# Shaping a minibinder against a bacterial pyridoxamine 5'-phosphate oxidase-like protein

The target was a bacterial pyridoxamine 5'-phosphate oxidase N-terminal domain-containing protein.

Target sequence: MDENIGQKIRALVREQFTCVLATASENRPHCSLMAYATNSSCDEIYLMTLTESRKYKNMCENPAVSLLIDTRRDRLKSDYAGTMALTVSGRFDKIIDDAEKERIRKELSRKHPGLKDFFLNPKLEPVKIIIESYLLLEGPVRAHYKTISEL

Starting binder: GDDDDGEEAAFSLVASAANKLRRRAEYVLEHDPNDPEKLRKVLKAIAPVYDQLQILLDFAIEMGNPARVARHRAYLAPLDRAWDRLLEAYRSN

In silico complex, binder last:
Amino acid sequence: MDENIGQKIRALVREQFTCVLATASENRPHCSLMAYATNSSCDEIYLMTLTESRKYKNMCENPAVSLLIDTRRDRLKSDYAGTMALTVSGRFDKIIDDAEKERIRKELSRKHPGLKDFFLNPKLEPVKIIIESYLLLEGPVRAHYKTISEL
Amino acid sequence: GDDDDGEEAAFSLVASAANKLRRRAEYVLEHDPNDPEKLRKVLKAIAPVYDQLQILLDFAIEMGNPARVARHRAYLAPLDRAWDRLLEAYRSN
């Protein structure tokens, strides 16, 4: 498989700041705009969520999630050929360890310094998404599917 | 309430940045509208601040706080207009 595609996926995940998180329960989907961070190997996504939110309740009931990360805001020209969209398939993995929760909060705060104090809100809970696969769309027609083991 | 202190601190910081970037955008559009490097620098600086405001707006909506929703929108709208003007000027070069 083309190593260039894996490098593009990792670069995109590291360079973007927000995603659309899709969750579902009882076949009812829900989408949310979320600030995110990732780990060095780009196989986990970190979020901070309101524990009394629909998205958090959905993830507790059904850990299957999808995320959309794209480059639409990075476009400085009217040329769709250079746009990229990344669909991330993964699962919610509830964090038990308080030290891990604090590491994730720090990663999110480092990537989003303007939201540092917001991430300290006690109603918010760190969320870890274990990535299973990526689907990269380059421009209007090129699509590349990668499982996490292929990256 | 007291639970909101971190949200208010984040909003204060991000809103201040948004206002500074809006004024910087207005300055560049007035004085350097044909300088693509200066336009690009402001566009790149606005992007993360706009995203942070949008995250705080979405949270205010989820918490059901209409006063904060209105406040956040009042900061987003002028920044969005500044973005559009910068982008138009950039594309004209």

Every structure and outcome here came from computation, and no affinity was measured.

## Along the second helix

Let us begin with Leu43→Met and Asp58→Gly. The binder's Leu43 rested on the target's Leu76, while Asp58 only grazed the target's Leu33. Predicted binding was essentially unchanged, so the starting design stayed. Met43 kept the Leu76 contact and Gly58 had no steady partner, suggesting that the aspartate had contributed little.

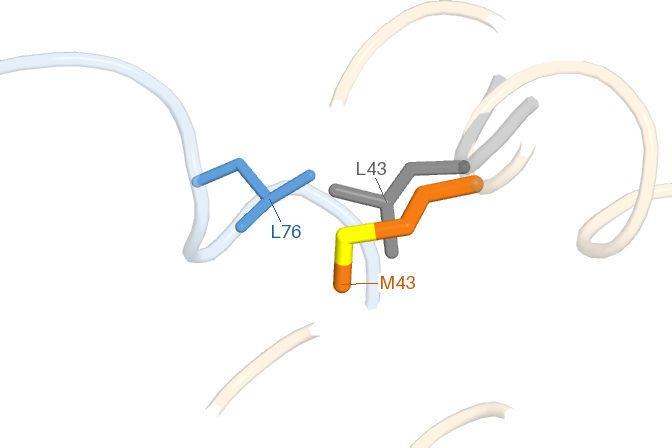
Leu43→Met beside the target's Leu76, with the old side chain in gray, the new one in orange and target residues in blue. Only one of the repeated predictions is pictured each time, with dashes for its possible hydrogen bonds; the text goes by what most predictions agree on, which may be fewer bonds.

Next came Asp51→Trp and Phe59→Ile. Asp51 touched the target's Thr18 and formed a salt bridge with its Arg73; Phe59 lay against the target's Leu50 and Phe118. The pair was predicted to weaken binding greatly and was dropped. No reliable pose emerged, and either the lost charge or the lost ring could have been responsible.

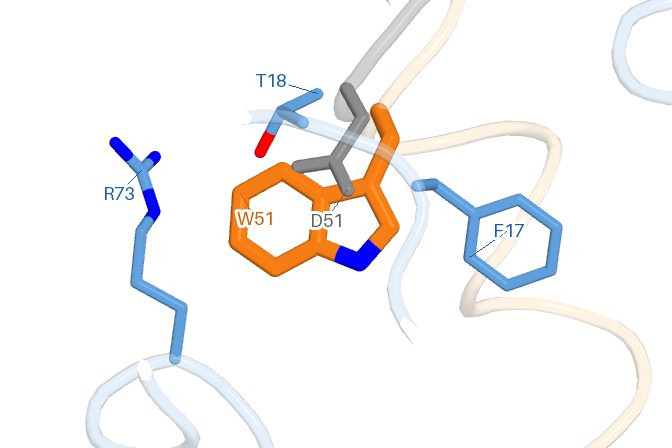
Asp51→Trp near the target's Phe17, Thr18 and Arg73.

Phe59→Tyr altered that same ring, alongside Arg91→Gln, where the arginine skimmed the target's Leu76 and Ser78. This variant left predicted binding about level and was not kept. Tyr59 retained both partners, reached the target's Leu124 and hydrogen-bonded to its Met48 backbone, while Gln91 brushed its Lys77. Extra contacts need not bring a gain.

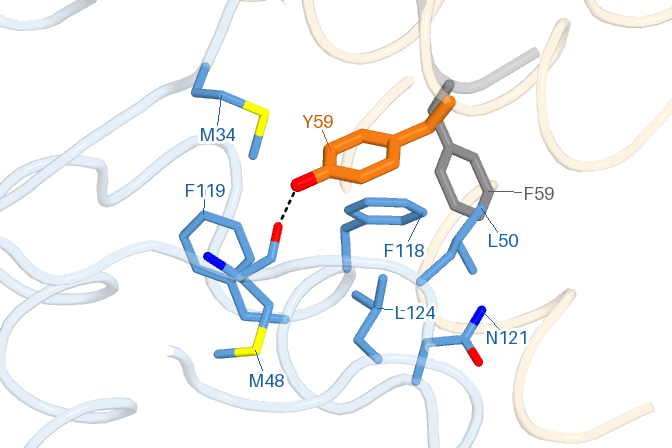
Phe59→Tyr among the target's Met48, Leu50, Phe118 and Leu124.

## Where the first and second helices meet the target

Ala10→Leu was paired with Glu62→Met. Ala10 sat against the target's Phe118, and Glu62 touched the target's Leu50 and made a salt bridge to its Lys55. Binding was predicted to weaken sharply, and the variant was discarded. Without a dependable pose, crowding at position 10 and the missing salt bridge both remained plausible causes.

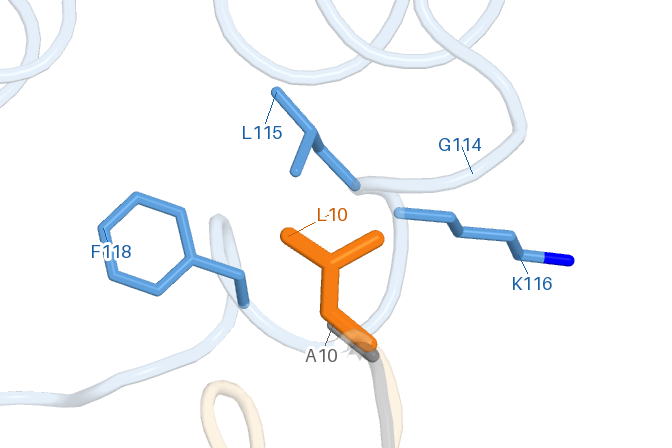
Ala10→Leu, overlaid on the earlier design's pose, near the target's Gly114, Leu115 and Phe118.

Gly6→Lys replaced a residue barely reaching the target's Asp117 and Phe118, and Leu43→Ile revisited the contact with its Leu76. Predicted binding hardly moved, so the starting design stood. Lys6 found the target's Leu120 and Ile43 still met Leu76, apparently another acceptable hydrophobic partner.

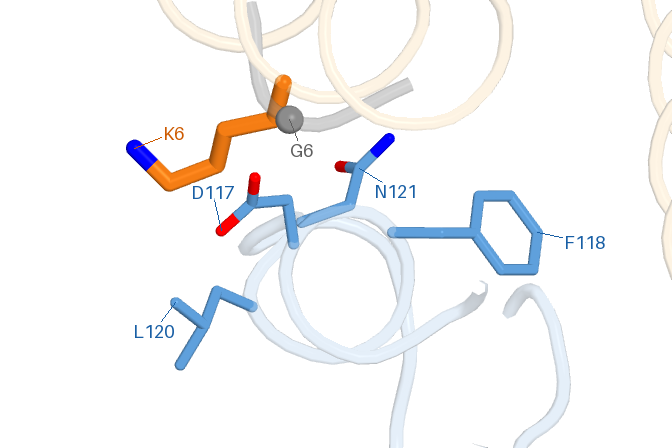
Gly6→Lys beside the target's Asp117, Phe118 and Leu120.

Now consider Ala10→Ser with Gln52→Tyr. The alanine contacted the target's Phe118, and the glutamine its Leu115. Together the mutations were predicted to strengthen binding, giving the best design so far. Ser10 hydrogen-bonded to the target's backbone at Gly114, Asp117 and Phe118. Tyr52 lay against the target's Leu115 and His112, hydrogen-bonding to the histidine. Both hydroxyls had found partners, a likely benefit, though their shares could not be separated.

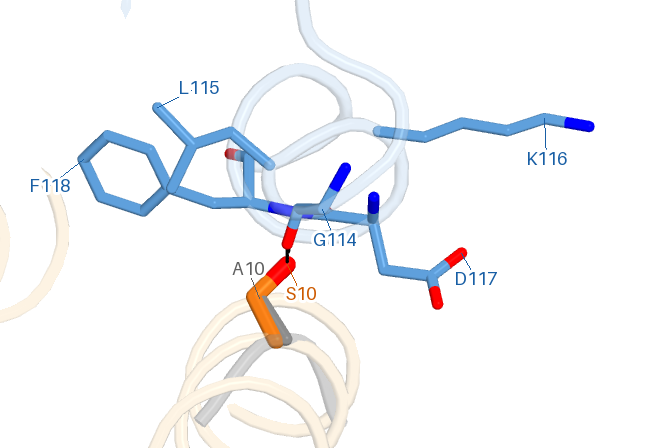
Ala10→Ser against the target's stretch from Gly114 to Phe118.

On that new background, Ser10→Ala removed the hydroxyl bonded to the target's backbone, while Phe59→Tyr changed the ring touching the target's Leu50, Phe118 and Leu124. The variant was predicted to weaken binding and was set aside. Ala10 merely touched the target's Leu115, and Tyr59 lost Leu124. The missing hydrogen bonds were a reasonable suspect, but the tyrosine may also have mattered.

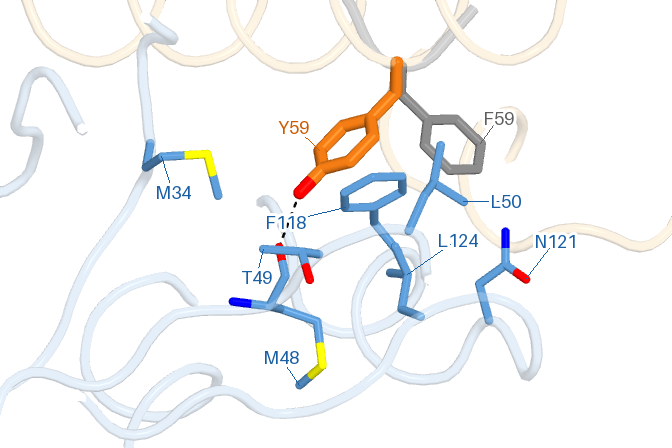
Phe59→Tyr near the target's Leu50, Phe118 and Leu124.

## Around the target's Gly114 and Arg73

Val14→Tyr and Ala47→Tyr enlarged two small side chains. Val14 scarcely reached the target's Gly114, and Ala47 touched its Arg73. The change was predicted to strengthen binding, and this became the best design so far. Tyr14 covered the target's Gly114 and Leu115; Tyr47 lay along Arg73 and hydrogen-bonded to the target's Asp74. Glycine leaves backbone exposed, which probably offered a ring a good resting place.

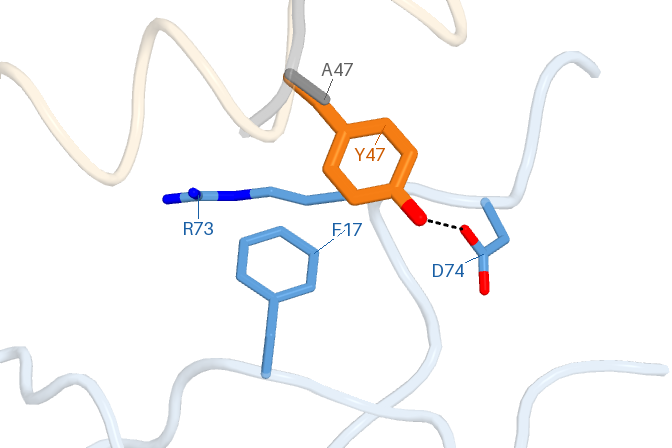
Ala47→Tyr beside the target's Phe17, Arg73 and Asp74.

Leu13→Tyr changed another neighbor of the target's Gly114, while Tyr47→Gly removed the ring at its Arg73 and Asp74. Binding was predicted to stay much the same, and neither mutation was retained. Tyr13 still touched Gly114, Gly47 barely met Arg73, and the binder's Tyr14 gained a hydrogen bond to the Gly114 backbone. Either Tyr47 was dispensable or these changes offset its loss.

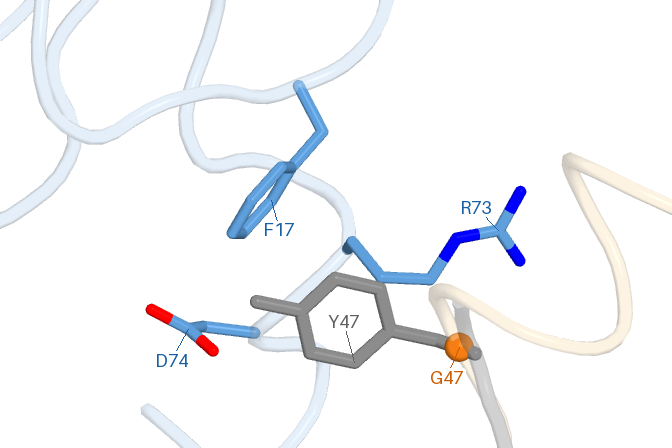
Tyr47→Gly near the target's Phe17, Arg73 and Asp74.

Then came Tyr14→Trp and Leu56→Ile. Tyr14 spanned the target's Gly114 and Leu115, and Leu56 its Leu115 and Phe118. This combination was predicted to weaken binding and went no further. Trp14 hydrogen-bonded to the Gly114 backbone but lost Leu115, and Ile56 lost Phe118. Shape, beyond hydrophobicity alone, seemed to matter here.

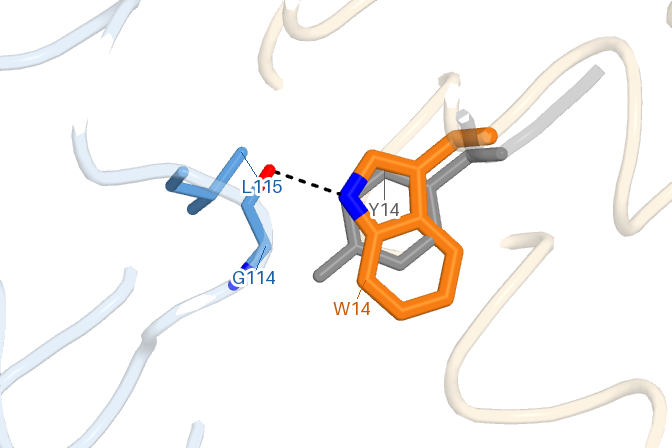
Tyr14→Trp against the target's Gly114 and Leu115.

## The middle of the interface

Asp35→Asn changed a loop residue with no steady target contact. With it came Phe59→Tyr, at the ring facing the target's Leu50, Phe118 and Leu124. Predicted binding weakened, leaving the best design so far in place. Asn35 stayed clear, while Tyr59 kept all three partners and hydrogen-bonded to the target's Asn121. The binder's Tyr47 lost its bond to the target's Asp74, but the contacts offered no clear explanation.

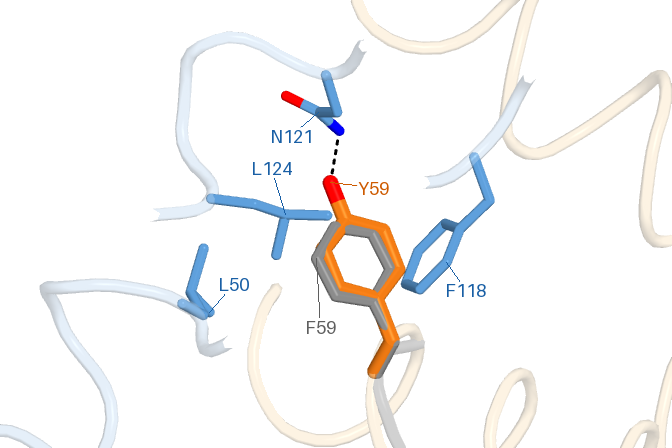
Phe59→Tyr among the target's Leu50, Phe118, Asn121 and Leu124.

Leu43→Val shortened the side chain on the target's Leu76, and Ile55→Met replaced one seated on its Leu33, Met34 and Ala35. The variant was predicted to weaken binding severely and was abandoned. It had no trustworthy pose. Earlier substitutions at 43 had been tolerated, so suspicion leaned toward Ile55, although valine might simply have been too short.

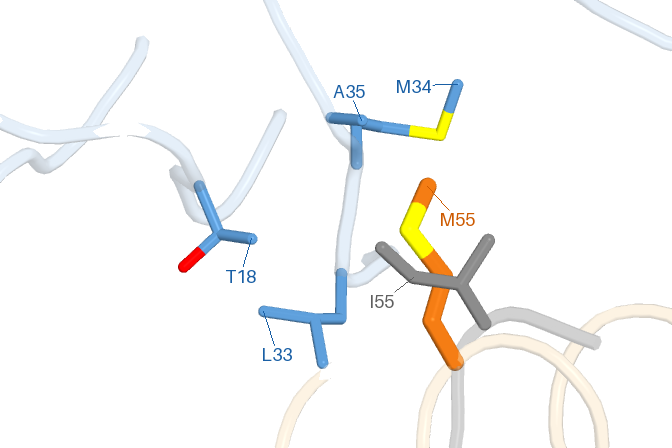
Ile55→Met, overlaid on the earlier design's pose, near the target's Leu33, Met34 and Ala35.

Asp51→His and Tyr52→Phe altered neighboring residues. Asp51 touched the target's Phe17 and Leu33, hydrogen-bonded to its Thr18 and paired with its Arg73. Tyr52 met the target's Phe17, Leu115 and His112, hydrogen-bonding to the last. A large weakening of binding was predicted, and both mutations were dropped. His51 kept the Thr18 bond but lost the salt bridge, and Phe52 could not hydrogen-bond to His112. Two polar anchors had gone at once, the likely cause.

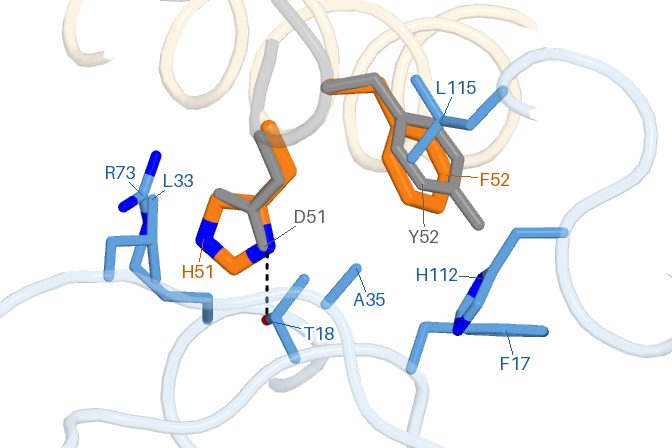
Asp51→His and Tyr52→Phe near the target's Phe17, Thr18, Arg73, His112 and Leu115.

## Beside the target's Phe118

Gly6→His came with Tyr14→Ser. By now, Gly6 shared a backbone-to-backbone hydrogen bond with the target's Phe118, while Tyr14 covered its Gly114 and Leu115. These mutations were predicted to weaken binding substantially and were not kept. His6 bonded instead to the target's Asp117 backbone and touched its Leu120 and Asn121; Ser14 barely reached Gly114. The new contacts apparently could not replace a close backbone approach and an aromatic cover.

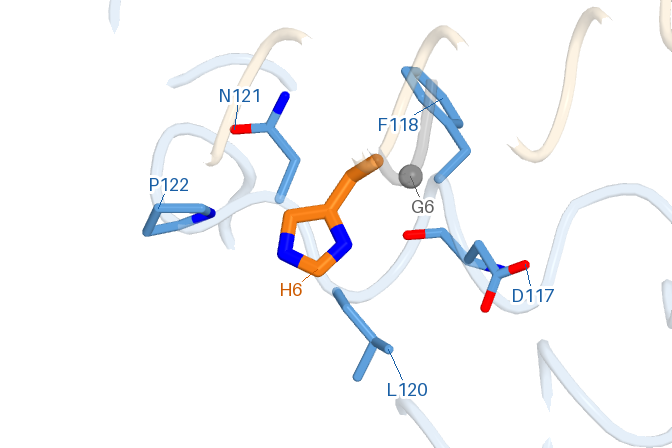
Gly6→His beside the target's Asp117, Phe118, Leu120 and Asn121.

Gly6→Ile and Tyr52→Phe changed the residues hydrogen-bonded to the target's Phe118 and His112, respectively. Predicted binding weakened markedly, and the variant was discarded. Ile6 touched the target's Leu120, Asn121 and Pro122, and Phe52 stayed against His112, but both hydrogen bonds vanished. Lysine had been tolerated at position 6 before its backbone bond appeared, so any need for glycine probably depended on the surrounding design.

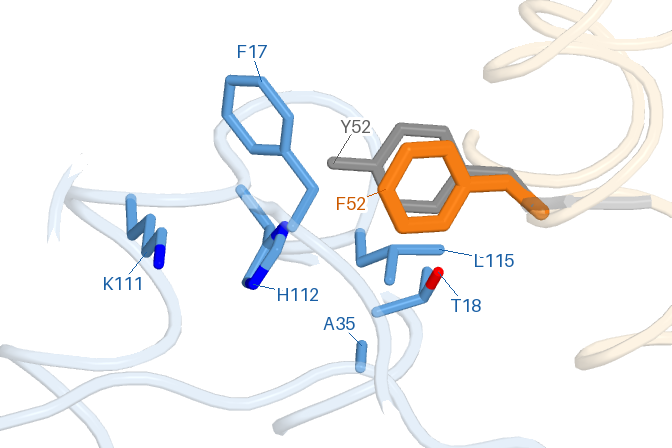
Tyr52→Phe among the target's Thr18, His112 and Leu115.

## Around the target's Leu33 and Lys55

Gln54→Met and Asp58→Pro both bordered the target's Leu33, which the glutamine leaned on and the aspartate grazed. They were predicted to weaken binding greatly and were left behind. Met54 barely reached Leu33, Pro58 had no steady contact, and the binder's Glu62 lost its salt bridge to the target's Lys55. Since glycine had been tolerated at 58, proline may have distorted the helix, though Met54 could have contributed.

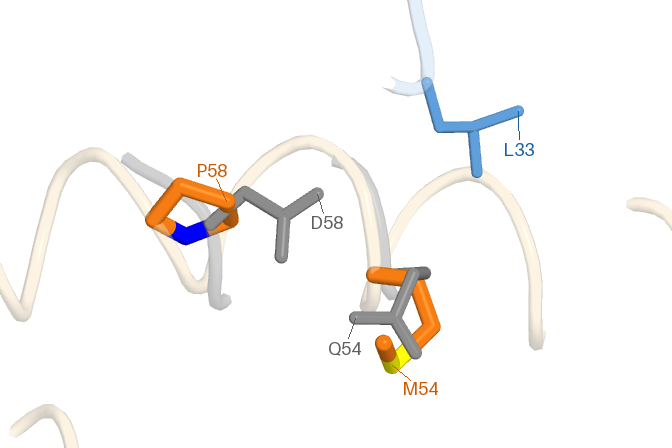
Gln54→Met and Asp58→Pro beside the target's Leu33.

Asp3→Leu and Glu62→Leu each removed a negative charge. Asp3 touched the target's Pro122, and Glu62 met its Leu50 and Lys55. The variant was predicted to weaken binding drastically and was not adopted. No convincing pose remained. Both variants lacking Glu62 had fared this way, implicating its salt bridge without isolating it.

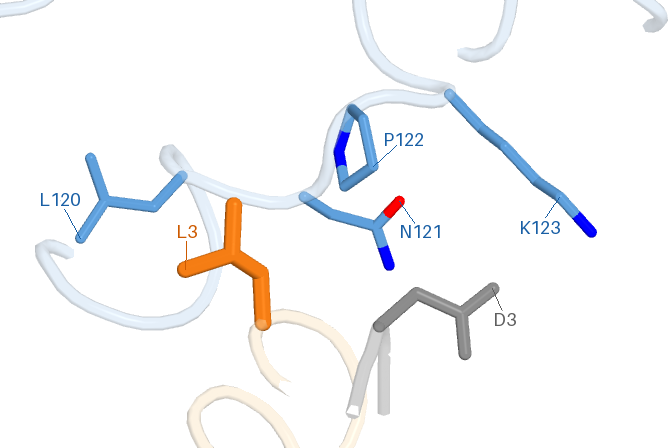
Asp3→Leu, overlaid on the earlier design's pose, near the target's Asn121, Pro122 and Lys123.

Lys44→Leu changed a residue with no steady target partner, while Ile55→Asn changed the one on the target's Leu33, Met34 and Ala35. Here binding was predicted to weaken steeply, and the mutations were dropped. The pose was too uncertain to interpret, but a polar amide would plausibly suit that hydrophobic patch poorly.

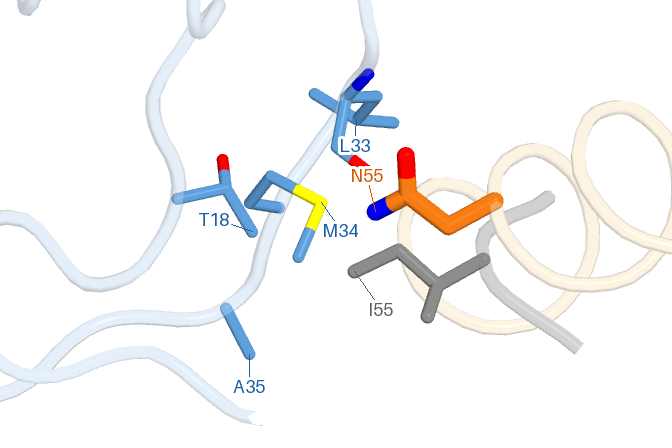
Ile55→Asn, overlaid on the earlier design's pose, near the target's Leu33, Met34 and Ala35.

## What this target wants from a binder

The best design overall carried Ala10→Ser, Val14→Tyr, Ala47→Tyr and Gln52→Tyr. It was predicted to bind far more strongly than the start, with a confidently modelled interface.

Final binder: GDDDDGEEASFSLYASAANKLRRRAEYVLEHDPNDPEKLRKVLKAIYPVYDYLQILLDFAIEMGNPARVARHRAYLAPLDRAWDRLLEAYRSN

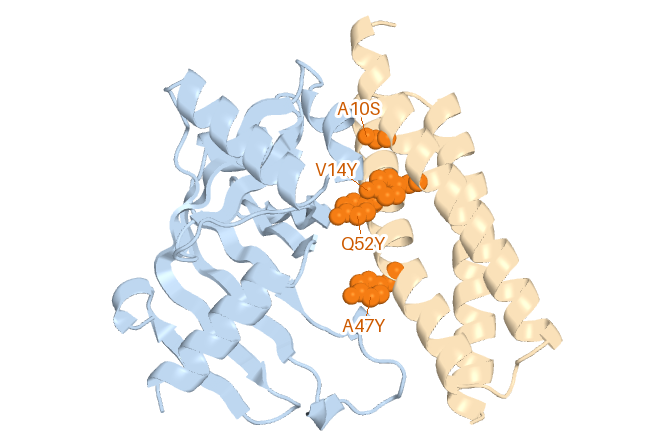
The final complex, with the target in pale blue, the binder in pale orange and side chains differing from the start as orange spheres.

Because mutations came in pairs, each position's role remained an inference. The predictions favored a hydrophobic center: the binder's Ile55 on the target's Leu33 to Ala35, Leu56 on its Leu115 and Phe118, and Phe59 on its Leu50, Phe118 and Leu124. Around that center they favored specific polar partners, with Asp51 facing the target's Arg73 and Thr18, Glu62 facing its Lys55, and Tyr52 bonding to its His112. On the binder's first helix, they favored small Gly6 and Ser10 against the target's backbone, with Tyr14 covering its Gly114 and Leu115.

The binder's positions 43 and 47 looked more forgiving. The predictions argued against removing the acids at 51 and 62, reshaping Ile55, stripping the hydroxyls from 10 and 52, or placing proline within the second helix.